Replacements in a minibinder against Coccoidea ferroxidase

The target was ferroxidase from Coccoidea, possibly a single domain of it.

Target sequence: MNCVLSSRLFSRLFPLQFSHLKLVESKYLSTSQFEEIADETLESIHEYVDDLIEDCNHLEDTDSAFSSGVLTINFGKKYGTYVINRQTPNQQIWLSSPSSGPKRYDYLAKIDAWVYKRNNQSLHELLQTEIPAIVEKEVNFFKCEHSGSEKNS

Starting binder: MTKEEKIMALLAELLDIYDDAMVKKWDAELKEIEANGMDLEALEDMRRRFAQYMLDGVAFYNKVIENNMSEDEARELFKKLMKKHLS

Here is the predicted structure of the unmutated complex.
Amino acid sequence: MNCVLSSRLFSRLFPLQFSHLKLVESKYLSTSQFEEIADETLESIHEYVDDLIEDCNHLEDTDSAFSSGVLTINFGKKYGTYVINRQTPNQQIWLSSPSSGPKRYDYLAKIDAWVYKRNNQSLHELLQTEIPAIVEKEVNFFKCEHSGSEKNS
Amino acid sequence: MTKEEKIMALLAELLDIYDDAMVKKWDAELKEIEANGMDLEALEDMRRRFAQYMLDGVAFYNKVIENNMSEDEARELFKKLMKKHLS
Repeated sequence: MNCVLSSRLFSRLFPLQFSHLKLVESKYLSTSQFEEIADETLESIHEYVDDLIEDCNHLEDTDSAFSSGVLTINFGKKYGTYVINRQTPNQQIWLSSPSSGPKRYDYLAKIDAWVYKRNNQSLHELLQTEIPAIVEKEVNFFKCEHSGSEKNS
Repeated sequence: MTKEEKIMALLAELLDIYDDAMVKKWDAELKEIEANGMDLEALEDMRRRFAQYMLDGVAFYNKVIENNMSEDEARELFKKLMKKHLS
């Protein structure tokens, strides 16, 4: 009758090689494993966004920076700033979108993606939906690391 | 549990409370702005404040860890964070 887990966390997704492991095994990620995967995710998004904003002459005061697990993407006063950070205590990536508000993502090893369990939308799906109108060009965030895309090589 | 494990569990709990409060505040403020005709200055101010809420949450976590705070010290700092943004 132990239906209340310690932090009301509903996410329990987990490493990819043990399909017989139950969802409750998600807490076996070490802090260093989590931080590595999260930082790879954020670094790849940072690099891609840097490329995207390089030739966005319609935007004033654009900037992106990634440091100490925090990615900020400033699209100027009109469009606002995304803040995306690893939240180590919860083993989540947290996002503040200037258009859609706060989100939090759990890593799902089976699909190698960061998913917001309340709407089943991934971090990269949110960016794919919101960013094209800001940069006024086609984008493909699914080429970034840990985006849930098929990367069979 | 080790001291480090206890502080991380506390931080997870406090940051969940903080995030839940931010989500509710976002929904309420957006509804108010929509009801008042989508004032662009109000919307821009809300967006800036919510980016800052996220950064301040990160700063709170970092300060607790970097200063080796006790659970009591972390709780007191968290009360200030909540009061700054959600009172």

All structures here were modeled, and every effect on binding is a prediction rather than a measurement.

Variant 1. L11F replaced a leucine in the binder's first helix that rested against target P89. Predicted affinity was far lower, and the starting binder remained the working design. The variant could not be placed reliably on the target. A rigid aromatic ring may have been too bulky beside the proline.

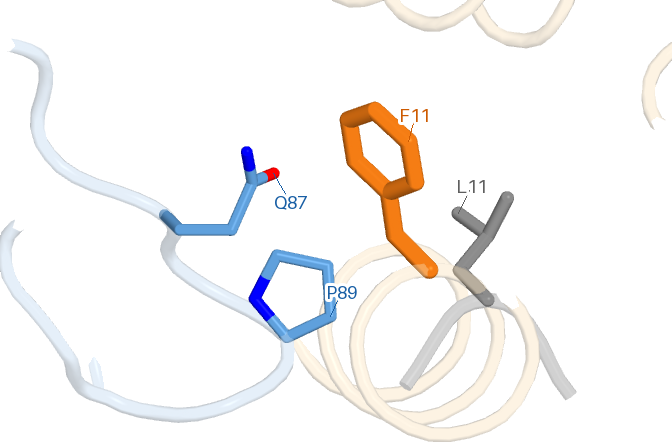
L11F overlaid on the earlier pose near target Q87 and P89, with the old side chain gray, the new one orange and target residues blue. In every panel, a dashed line is a polar contact in that particular model; a bond that most other predictions lack is treated as absent in the text.

Variant 2. L55F changed a leucine in the binder's second helix that lay against target V83. Predicted binding was greatly reduced, so L55 stayed. No dependable pose emerged, but the larger ring plausibly crowded the target strand.

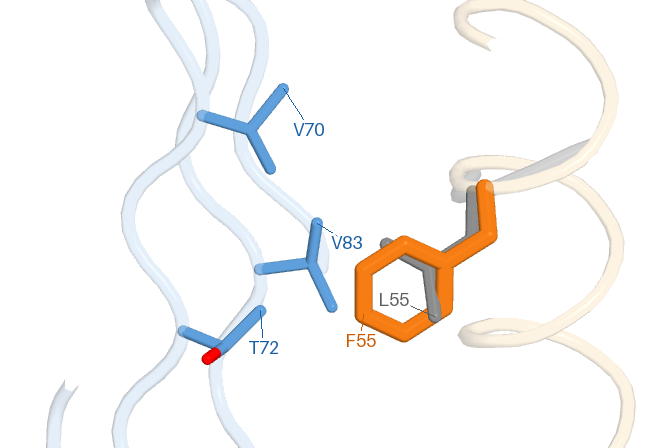
L55F overlaid on the earlier pose, with target V70, T72 and V83.

Variant 3. M54G removed a second-helix side chain that touched target V83, W94, L95 and S96. The result was a large predicted loss, and M54 was retained. The binding position became uncertain. Glycine offers no side chain for packing and tends to destabilize helices, and either could have contributed.

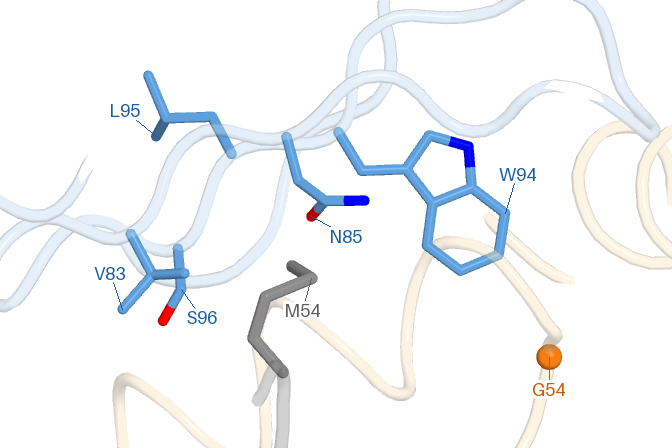
M54G overlaid on the earlier pose, with target V83, N85, W94, L95 and S96.

Variant 4. R47L replaced a second-helix arginine that hydrogen-bonded to the backbone of target K78 and P98 and leaned on P98. It was predicted to be strongly deleterious and was dropped. The modeled complex was too uncertain to assign contacts. Leucine probably lacked the reach and hydrogen-bond donors needed to link these two target loops.

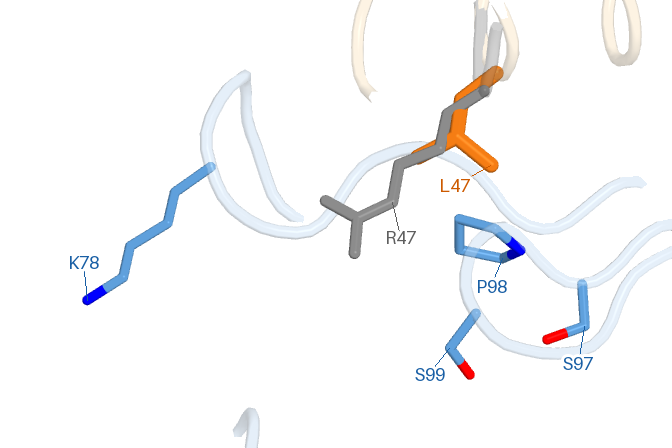
R47L overlaid on the earlier pose, with target K78, S97, P98 and S99.

Variant 5. L15I substituted an isomer for the first-helix leucine nestled among target Q87, P89 and W94. The variant was predicted to bind far more weakly, so L15 stayed. It gave no trustworthy pose. Isoleucine branches next to the backbone, which may have fitted this site poorly despite its equal size.

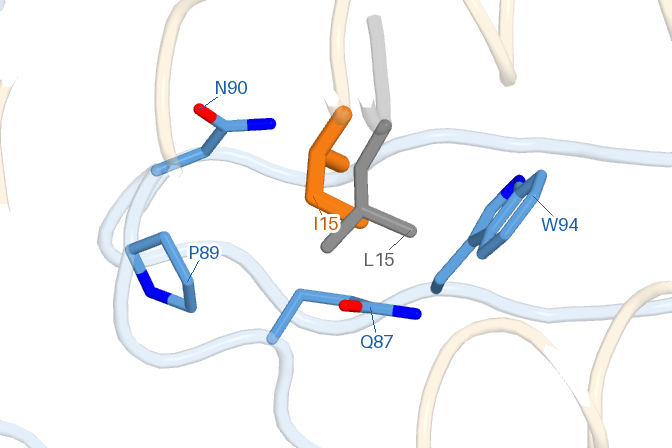
L15I with target Q87, P89, N90 and W94.

Variant 6. M22I changed a first-helix methionine in contact with target P102. Predicted affinity was lower, and the replacement was not kept. I22 still touched P102, so the contacts did not explain the loss. The flexible methionine may simply have conformed better to the proline.

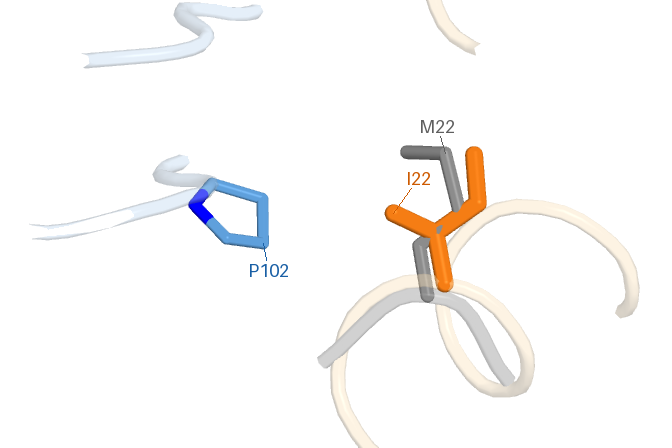
M22I beside target P102.

Variant 7. M54Q put a polar amide in place of the methionine lying over target V83, W94, L95 and S96. Predicted binding was greatly improved, and this became the working design. Q54 kept that packing and formed hydrogen bonds to target N85 and the backbone of V83, W94 and S96. Glutamine may have sat more comfortably than methionine against these partly polar strands, although that did not establish that the hydrogen bonds caused the gain.

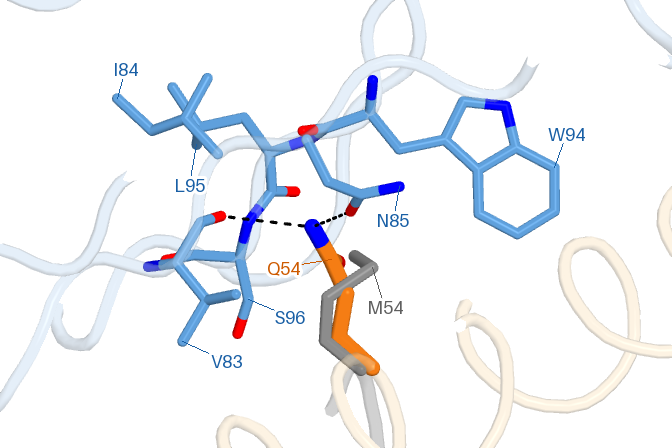
M54Q with target V83, I84, N85, W94, L95 and S96.

Variant 8. D16Y replaced a first-helix aspartate that made a hydrogen bond to target N90 and a salt bridge to target R104. Predicted binding was essentially unchanged, and D16 stayed. Y16 only grazed N90, and binder L15 lost contact with target Q87. The aspartate's interactions therefore seemed dispensable, perhaps because water competes well for exposed polar groups.

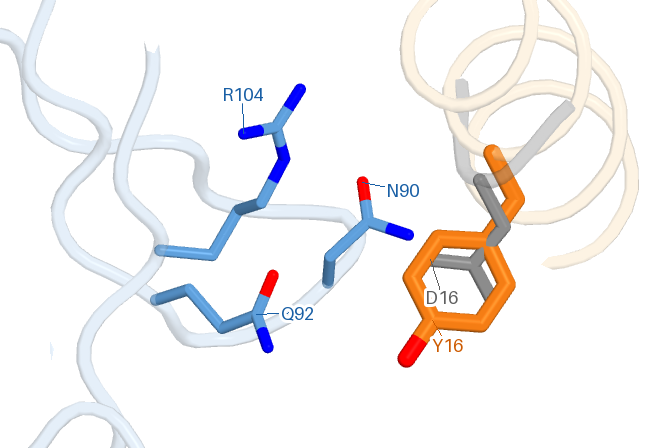
D16Y with target N90, Q92 and R104.

Variant 9. L86F changed a leucine in the binder's third helix that had no persistent contact with the target. The variant was predicted to bind more tightly and became the working design, now carrying M54Q and L86F. F86 did not engage the target either, so contacts offered no explanation. An indirect effect through the binder's own packing was possible.

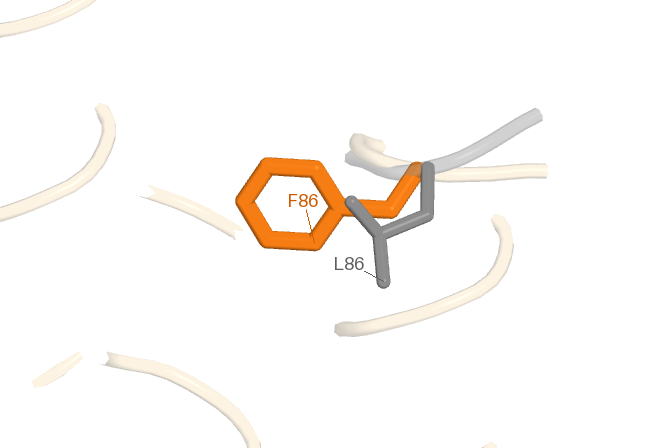
L86F, with no target residue close enough to be drawn.

Variant 10. A51H enlarged a second-helix alanine that only brushed target T81, V83 and S96. Predicted affinity was much lower, so A51 was retained. H51 made fuller contact with T81 and V83, but its ring probably took up space the helix needed to approach the strands closely.

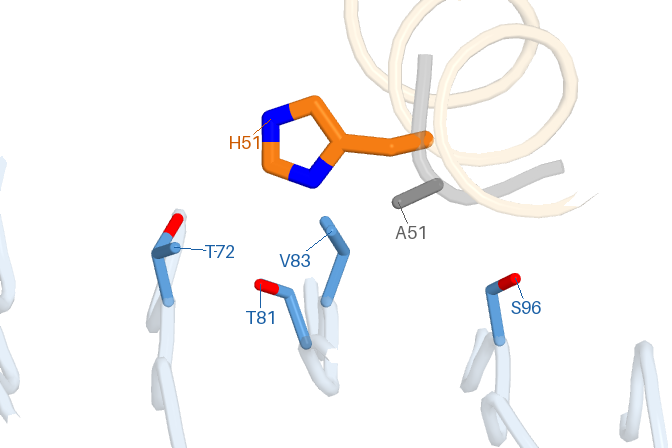
A51H with target T72, T81, V83 and S96.

Variant 11. R47Y put an aromatic ring in place of the binder arginine bonded to the backbone of target K78 and P98. This brought a large predicted loss and was discarded. Y47 lay against target P98 and S99 and hydrogen-bonded to the S99 backbone, while binder M22 gained contact with target W94. Like leucine, tyrosine apparently could not reproduce arginine's link between the two loops.

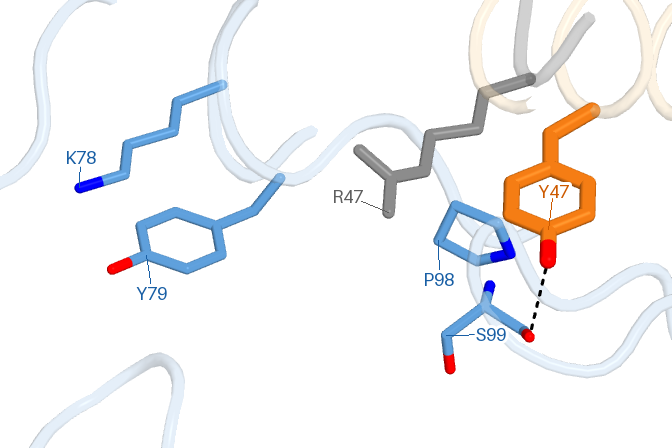
R47Y with target K78, Y79, P98 and S99.

Variant 12. L15V shortened the binder leucine that touched target Q87, P89 and W94. Predicted binding was sharply reduced, and L15 stayed. V15 reached Q87 and W94 but no longer P89. Since valine and isoleucine both branch next to the backbone, the site appeared to need leucine's shape as well as its hydrophobicity.

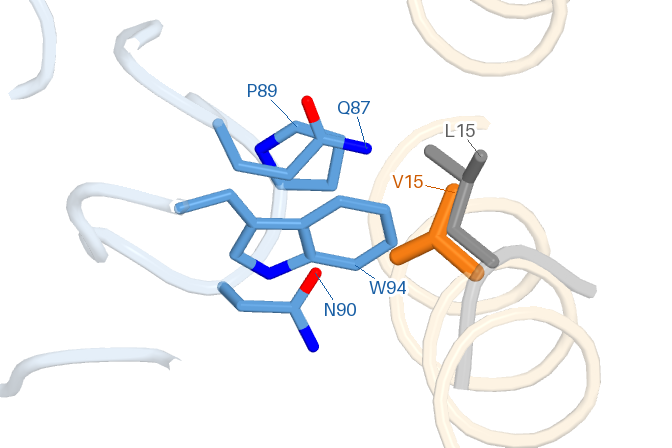
L15V with target Q87, P89, N90 and W94.

Variant 13. D19F replaced a first-helix aspartate that touched target W94 and R104 and formed a salt bridge with the latter. It was predicted to be beneficial and joined M54Q and L86F in the working design. F19 contacted target W94, P102, K103 and R104. Binder D20 formed a salt bridge with R104, as it had in the starting binder, and binder M22 gained contact with W94. A large nonpolar group likely covered this patch better, while the neighboring aspartate paired with the charge.

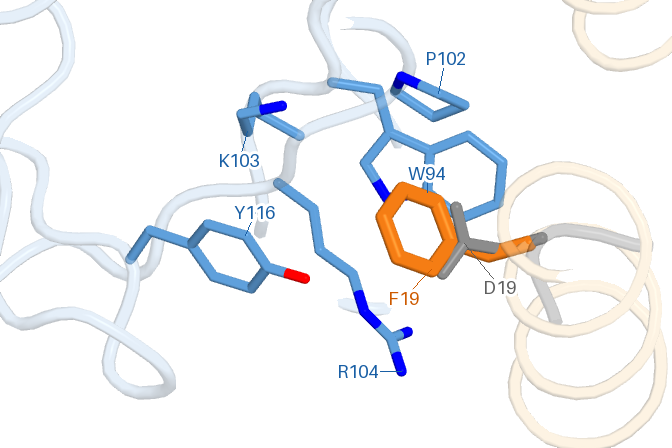
D19F with target W94, P102, K103, R104 and Y116.

Variant 14. E44Q removed the charge from a second-helix glutamate that rested against target K77. The replacement was predicted to be neutral and was not adopted. Q44 kept the contact. A salt bridge to K77 seen in the starting binder was already absent from the working design, which suggested that charge mattered little here.

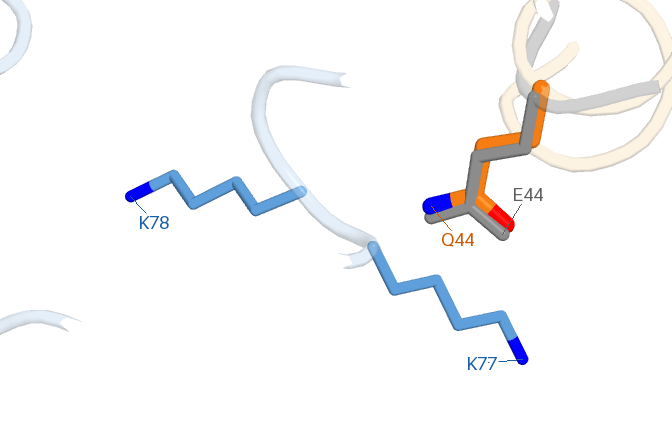
E44Q with target K77 and K78.

Variant 15. Q54A trimmed the binder glutamine that touched target V83, W94, L95 and S96 and hydrogen-bonded to N85 and the strand backbone. Predicted affinity was about the same, and Q54 stayed. A54 touched only V83, while binder F50 regained a backbone hydrogen bond to target S96. Glutamine's hydrogen bonds were thus not essential in this design. The earlier gain may have come largely from removing an ill-fitting methionine, with alanine supporting the helix where glycine could not.

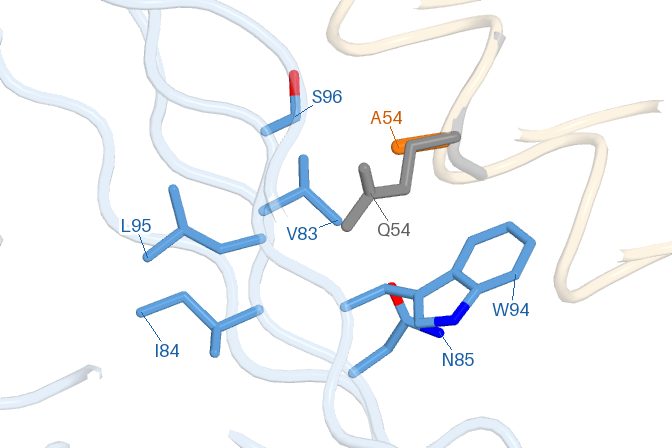
Q54A with target V83, I84, N85, W94, L95 and S96.

Variant 16. F19M exchanged the binder ring covering target W94, P102, K103 and R104 for a flexible chain. Predicted binding was roughly unchanged, so F19 was retained. M19 kept these contacts except the one with K103. Nonpolar bulk seemed to matter more than aromatic character.

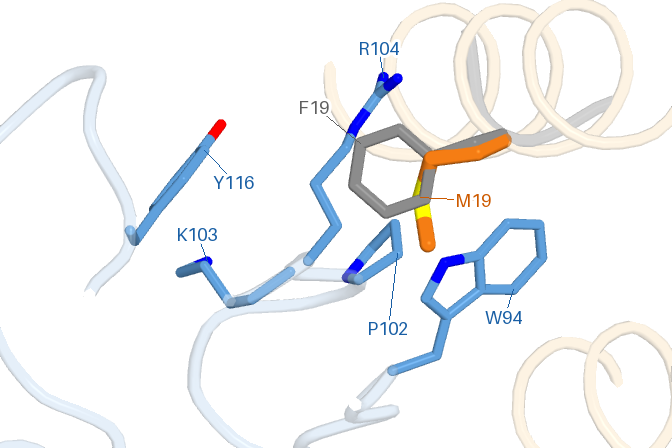
F19M with target W94, P102, K103, R104 and Y116.

Variant 17. V23I lengthened a first-helix valine lying against target P102. There was no clear predicted gain or loss, and V23 stayed. I23 touched the same proline, so the extra carbon apparently found room but nothing useful to cover.

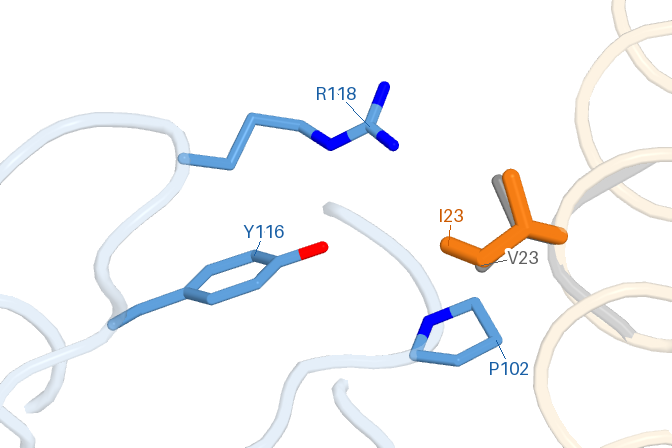
V23I with target P102, Y116 and R118.

Variant 18. E13L replaced a first-helix glutamate that made no lasting contact with the target. It was predicted to be neutral and was not carried forward. L13 also stayed clear of the target, as expected for a position outside the interface.

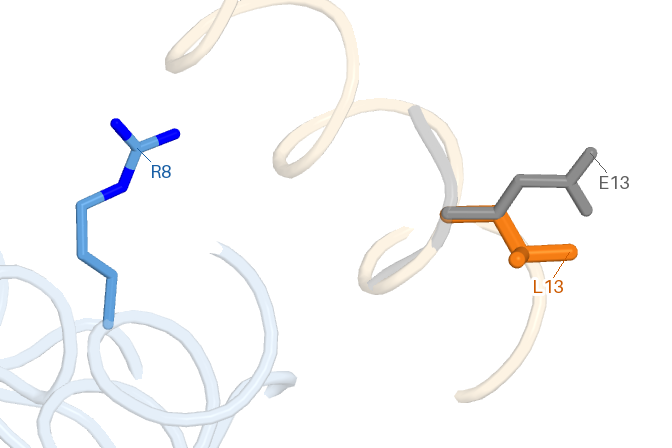
E13L with target R8.

The best design overall was variant 13, carrying D19F, M54Q and L86F. It had a confidently modeled interface and was predicted to bind far more tightly than the starting binder.

Final binder: MTKEEKIMALLAELLDIYFDAMVKKWDAELKEIEANGMDLEALEDMRRRFAQYQLDGVAFYNKVIENNMSEDEARELFKKLMKKHFS

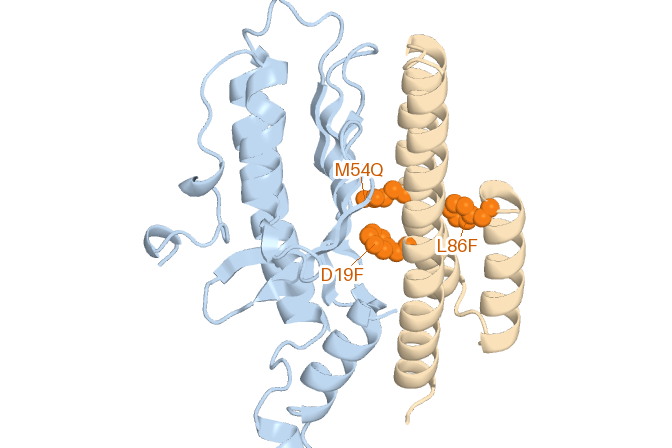
The final complex, with the target pale blue, the binder pale orange and the side chains that differ from the start as orange spheres.

The predictions favored a binder whose first helix laid well-fitted nonpolar side chains across target P89, W94 and P102. That meant leucine at binder positions 11 and 15, phenylalanine or methionine at 19, methionine at 22, and valine or isoleucine at 23. On the second helix, they favored arginine at 47 to bond with the backbone of target K78 and P98, a small residue at 51, glutamine or alanine at 54, and leucine at 55 against target V83. Away from the target, phenylalanine was preferred at binder position 86 for reasons that remained unclear.

The predictions argued against rings at binder positions 11, 51 and 55, branching next to the backbone at 15 and 22, glycine or methionine at 54, and leucine or tyrosine at 47. Negative charge was dispensable at 16 and 44, and less favorable than nonpolar bulk at 19. Overall, close shape fit and the arginine's backbone bonds appeared to count for more than salt bridges or added contacts.